Antibody side chains at the surface of a DUF1330 protein

A lysine near the end of a helix, with two heavy-chain loops gathered around it, is the landmark of this site on a DUF1330 domain-containing protein from Pseudomonadota. The binder is an antibody Fv. Every structure and outcome here comes from computation, and no affinity has been measured.

Target sequence: MVAYWIAALSADDMKPLEDYAKQARVAVDKYGGRSLSRLGRFKLLEGEFIGDKMAVIEFDSMEQAVACYNSPEYQKAKALRDGKTEGLFFVVEETD

Starting design: VH: EVQLVQSGAEVKKPGSSVKVSCKASGGTLSNYTVSWVRQAPGQGLEWMGGINNNAGTTNYAQKFQGRVTITADESTSTAYMELSSLRSEDTAVYYCARPNTRDDPQRMDSWGQGTLVTVSS VL: NFMLTQPHSVSESPGKTVTISCTRSSGSFGLDFVYWYQQRPGSAPTTVIYRDDKRPSGVPDRFSGSIDSSSNSASLTISGLKTEDEADYYCQSNQGPLRGTVFGGGTKLTVL

Numbering runs sequentially along each chain and follows no antibody scheme. Binder residues are marked heavy or light. Each variant makes one swap in the template, the best design so far, and is compared with it.

Q: What does heavy N52->Y, in CDR-H2, do to the complex?

A: The swap is predicted to destabilize it. Heavy N52 hydrogen bonds to the backbone of target D29 and K30, whereas the tyrosine variant cannot be placed reliably. A bulky ring probably does not fit where a short amide approaches the main chain.

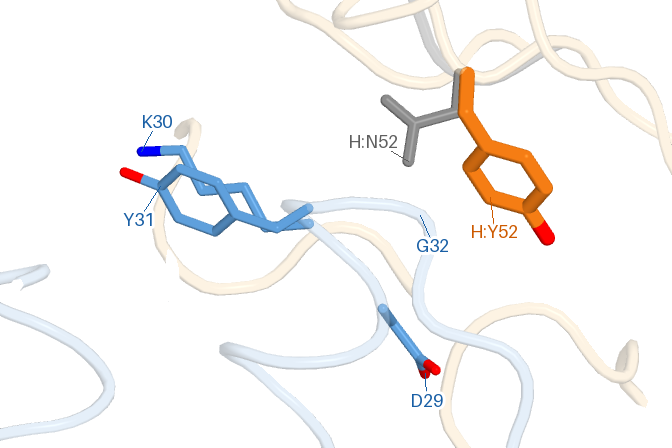
Heavy N52->Y is laid onto the template's pose, with the old side chain gray, the new one orange and target D29, K30, Y31 and G32 blue. Throughout, dashed lines are the polar contacts of just the one model drawn; only those that persist from model to model count as bonds in the text.

Q: How does heavy P105->S, in CDR-H3, fare?

A: Predicted binding is reduced. The proline rests against target D29 and K30, and with serine the binding arrangement becomes uncertain. Proline restricts its own backbone, so the swap may cost both packing and loop shape.

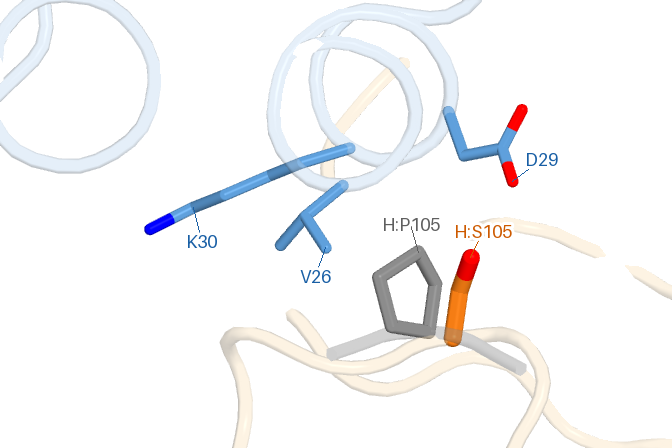
Heavy P105->S is shown with target V26, D29 and K30.

Q: What follows from light P97->Q, in CDR-L3?

A: This variant is a better predicted binder and becomes the template. Proline only grazes target S35, while glutamine hydrogen bonds to that residue's backbone. Its longer, polar side chain plausibly reaches a partner that proline cannot use.

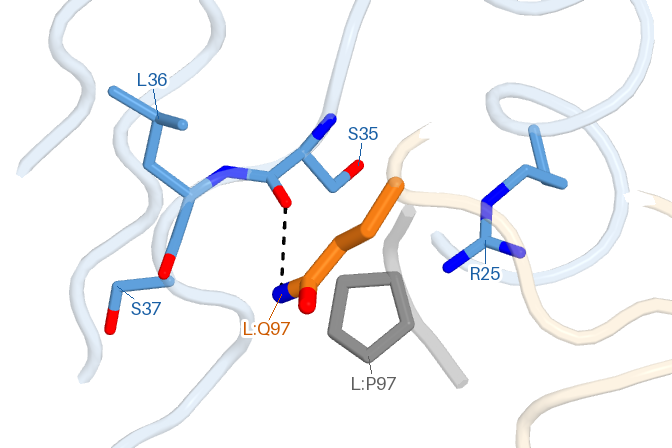
Light P97->Q is shown with target R25, S35, L36 and S37.

Q: What about light Q97->Y at the same position?

A: A weaker binder is expected, so glutamine stays. Tyrosine lies against target S35 and L36, and the hydrogen bond to S35 now runs between backbones. Elsewhere, light F33 loses target V26, and light R99 comes up against the similarly charged target R34. These costs may outweigh the added packing.

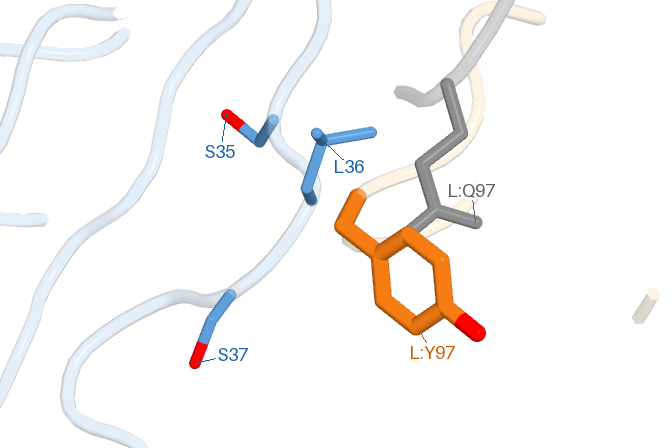
Light Q97->Y is shown with target S35, L36 and S37, the old binder laid onto the new pose.

Q: How does heavy N52->D compare with the template?

A: It is a poorer predicted binder. The bonds to the backbone of target D29 and K30 disappear and the pose shifts. Heavy N54 and A55 lose target K30 and Y31, although light R51 gains a salt bridge with target D29. Aspartate resembles asparagine in shape but cannot donate hydrogen bonds to backbone carbonyls, which is the likely problem.

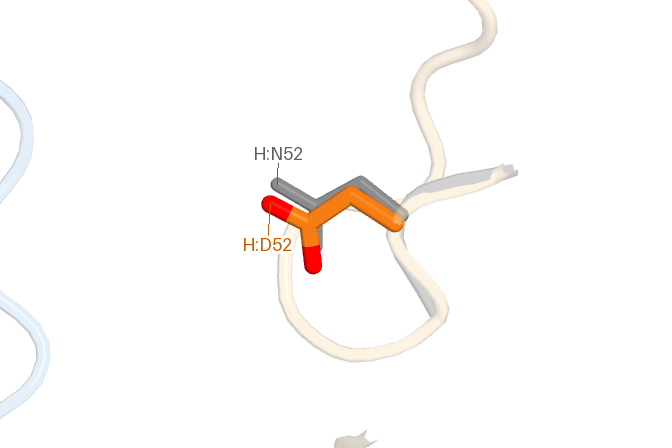
Heavy N52->D is shown with the old binder laid onto the new pose and no target residue near enough to draw.

Q: What is the effect of light L31->V, in CDR-L1?

A: It is predicted to destabilize the complex. Both residues touch target E18 and bond through their backbone to target R38, but valine trades contact with target L39 for A21. CDR-L3 gains contacts with target R25 and G32, so the contacts give no clear explanation, though leucine's reach may matter.

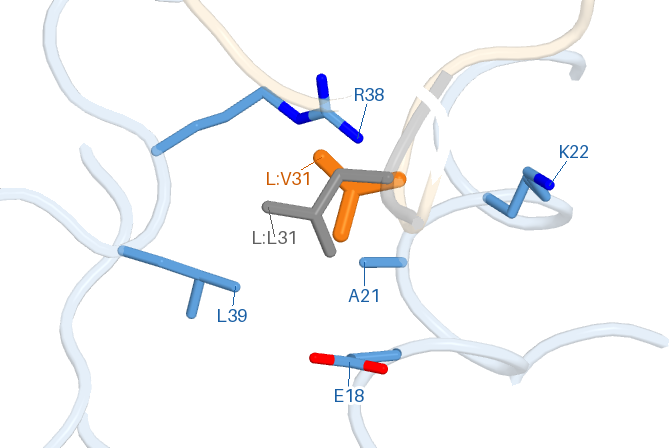
Light L31->V is shown with target E18, A21, K22, R38 and L39.

Q: What happens with heavy R102->E, a charge reversal in CDR-H3?

A: Predicted binding is improved, and the swap joins light Q97 in the template. Arginine hardly meets target K30, whereas the glutamate's backbone hydrogen bonds to it. Light N94, G96 and L98 also gain contacts with target R25. No new salt bridge appears, but replacing a positive charge near a lysine may let the loop settle closer.

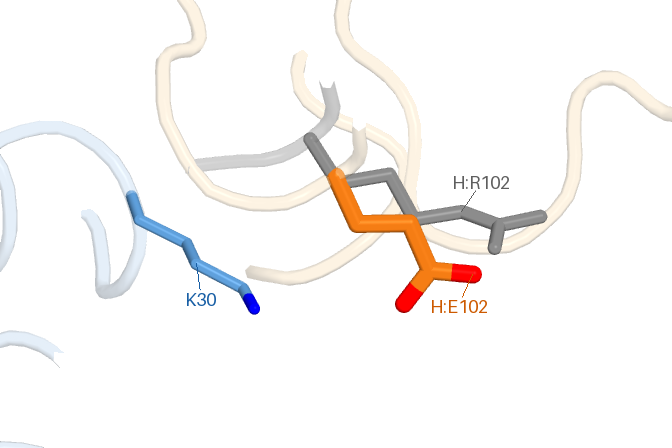
Heavy R102->E is shown beside target K30.

Q: Does heavy A55->S, in CDR-H2, change the prediction?

A: Yes, the variant is expected to be a weaker binder. Serine sits against target Y31 as alanine does, but heavy E102 loses its bond to target K30 and light R99 leaves target G32. A hydroxyl may be unwelcome here, although the local contact does not explain the result.

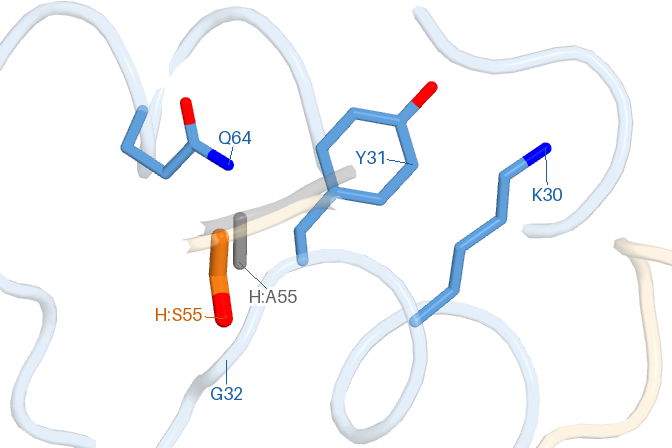
Heavy A55->S is shown with target K30, Y31, G32 and Q64.

Q: What does light L31->D do?

A: It reduces predicted binding. Leucine's packing against target E18 and backbone bond to target R38 give way to glancing contact with target K22 and R38. Some contacts with target R25 and K30 also go. Aspartate is shorter and may be repelled by target E18.

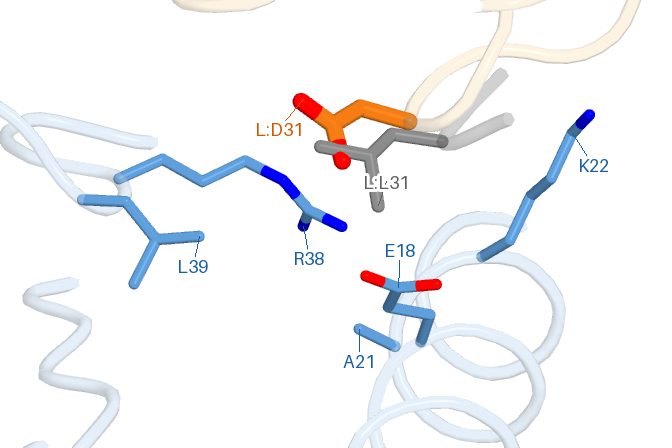
Light L31->D is shown with target E18, A21, K22, R38 and L39.

Q: How does light L31->V fare now that the template carries heavy E102?

A: It is a far poorer predicted binder. Valine keeps the contacts with target E18 and R38, yet heavy E102 loses its bond to target K30, light N94 its packing against target R25, and light R99 its bond to target G32. Branching next to the backbone may alter how the Fv sits, but nothing local accounts for so large a drop.

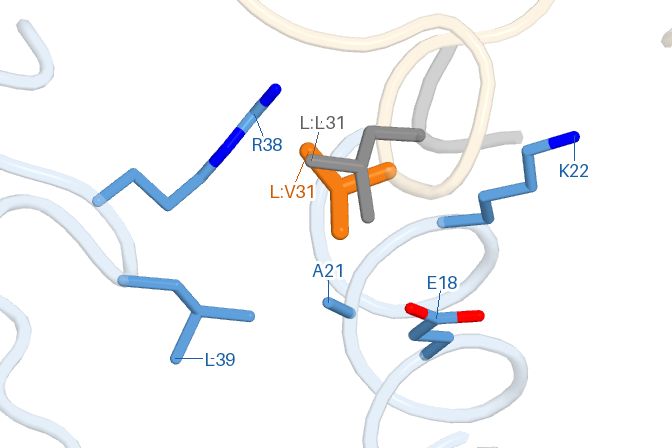
Light L31->V is shown among target E18, A21, K22, R38 and L39.

Q: And light L31->S?

A: This swap is predicted to destabilize the complex. Serine retains the backbone bond to target R38 but no longer reaches target E18. CDR-L3 exchanges contacts with target R25 for packing against target G32 and R34. Together, valine, aspartate and serine suggest that this position needs a nonpolar side chain of leucine's length.

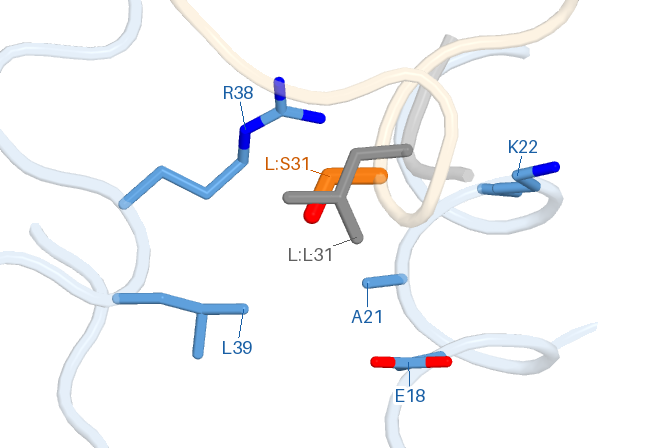
Light L31->S is shown with target E18, A21, K22, R38 and L39.

Q: What comes of light F33->S, also in CDR-L1?

A: The result is expected to be a weaker binder. Phenylalanine spans target K22, Q23 and V26 along the helix, while serine merely brushes K22. Light R51 and Q97 pick up target Q23 and R38, but heavy E102 loses its bond to target K30. The ring's broad nonpolar face seems hard to replace.

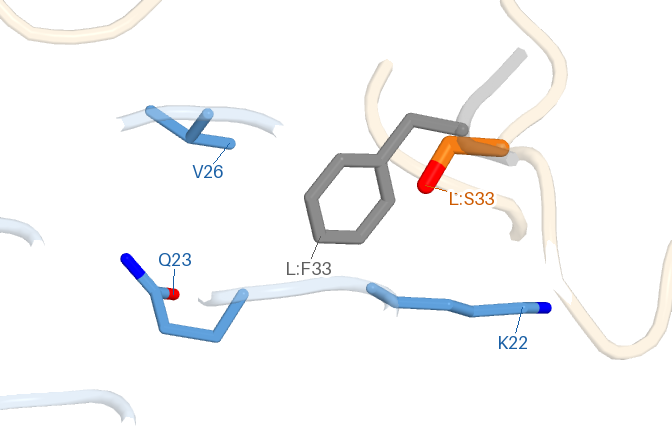
Light F33->S is shown with target K22, Q23 and V26.

Q: What does heavy N52->D do in the current template?

A: Predicted binding is sharply reduced. Where asparagine bonds to the backbone of target D29 and K30, aspartate yields no trustworthy model of the complex. This again fits a need for a small hydrogen-bond donor.

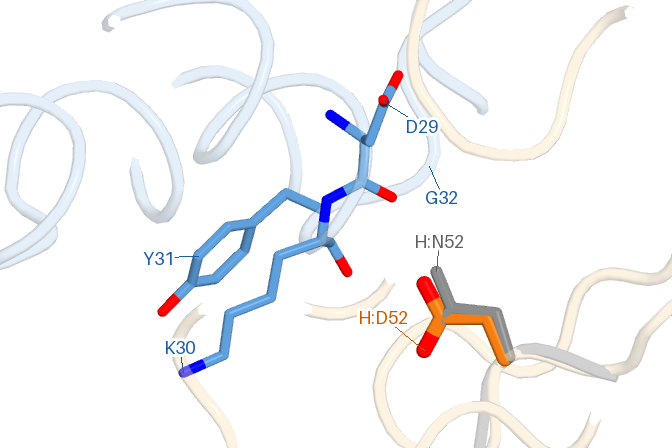
Heavy N52->D is laid onto the template's pose beside target D29, K30, Y31 and G32.

Q: How does light N94->Y, in CDR-L3, compare?

A: It is predicted to stabilize the complex and enters the template. Tyrosine keeps the packing against target R25 and adds both packing and a hydrogen bond with target D29. Light L31 regains target L39, while light L98 loses its bond to target R25. A ring tipped with a hydroxyl appears well suited to bridging neighbouring helical turns.

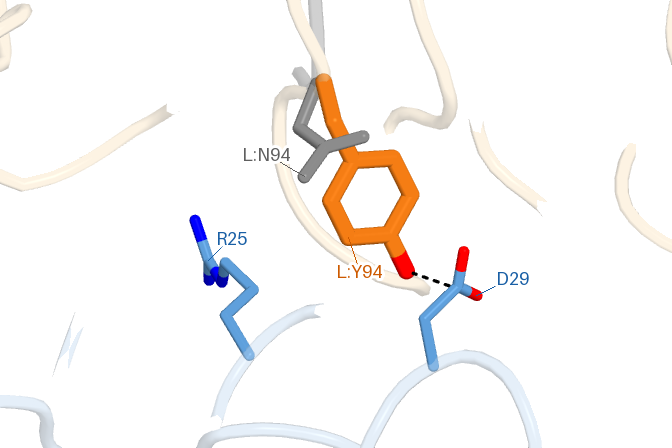
Light N94->Y is shown with target R25 and D29.

Q: What about heavy D104->Y, in CDR-H3?

A: A much weaker binder is expected. Aspartate lies against target V26, and the tyrosine variant has no dependable placement. Although a ring can pair well with valine, there may be too little room, or the loop may rely on aspartate for its shape.

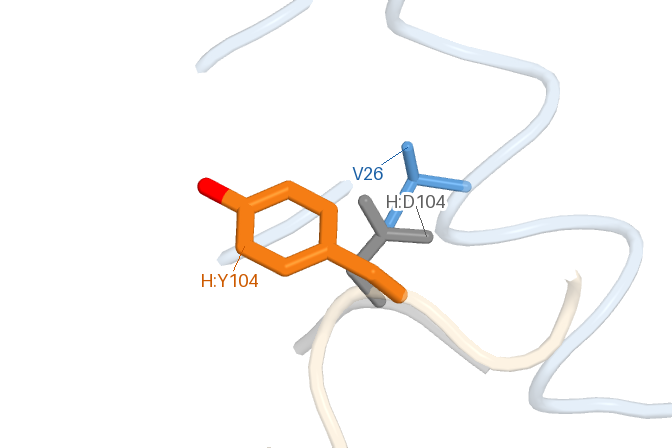
Heavy D104->Y is shown beside target V26.

Q: What is the effect of light Y35->V, in CDR-L1?

A: It is predicted to destabilize the complex greatly. Tyrosine only skims target V26, and valine makes no lasting contact. Heavy N52 and E102 lose their bonds to target K30, and heavy D104 leaves target V26. The tyrosine may therefore work mainly by supporting the heavy-chain loops.

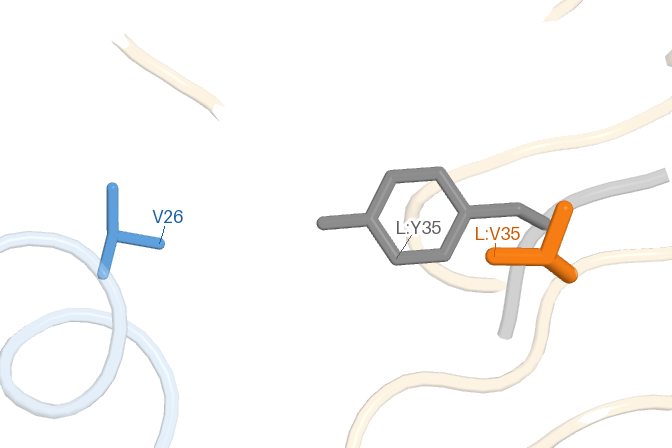
Light Y35->V is shown beside target V26.

The best design overall carries heavy R102->E and light N94->Y/P97->Q. It is a far better predicted binder than the start, and its interface is modelled with moderate confidence.

Final design: VH: EVQLVQSGAEVKKPGSSVKVSCKASGGTLSNYTVSWVRQAPGQGLEWMGGINNNAGTTNYAQKFQGRVTITADESTSTAYMELSSLRSEDTAVYYCARPNTEDDPQRMDSWGQGTLVTVSS VL: NFMLTQPHSVSESPGKTVTISCTRSSGSFGLDFVYWYQQRPGSAPTTVIYRDDKRPSGVPDRFSGSIDSSSNSASLTISGLKTEDEADYYCQSYQGQLRGTVFGGGTKLTVL

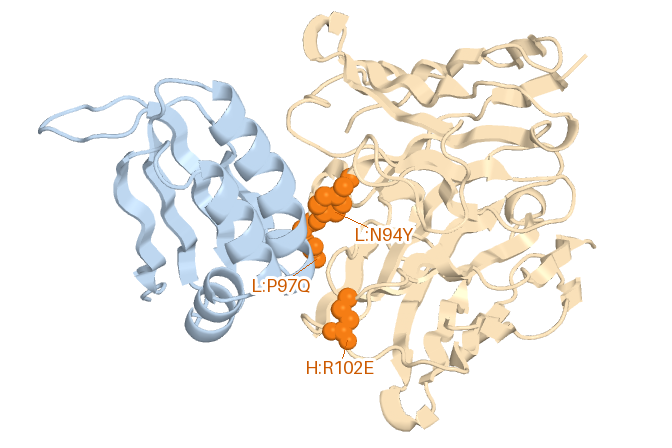
The final complex shows the target in pale blue and the binder in pale orange, with side chains that differ from the start as orange spheres.

The predictions favor a binder that holds the helix end around target D29 and K30 with a small amide at heavy 52, proline at heavy 105 and alanine at heavy 55. Glutamate is preferred to arginine at heavy 102. Along the helix, they favor phenylalanine at light 33, tyrosine at light 94 and leucine at light 31, with heavy D104 and light Y35 retained near target V26.

Glutamine is the best residue tried at light 97, although in the final model it rests against target R34 and no longer bonds to target S35. Light D32 forms salt bridges with target R25 and R38, and light D52 with target K22, but no variant tests either.

The predictions argue against tyrosine at heavy 52, heavy 104 or light 97, aspartate at heavy 52, and serine at heavy 55 or 105. They also disfavor smaller side chains at light 31, 33 and 35, even where the original hardly reaches the target.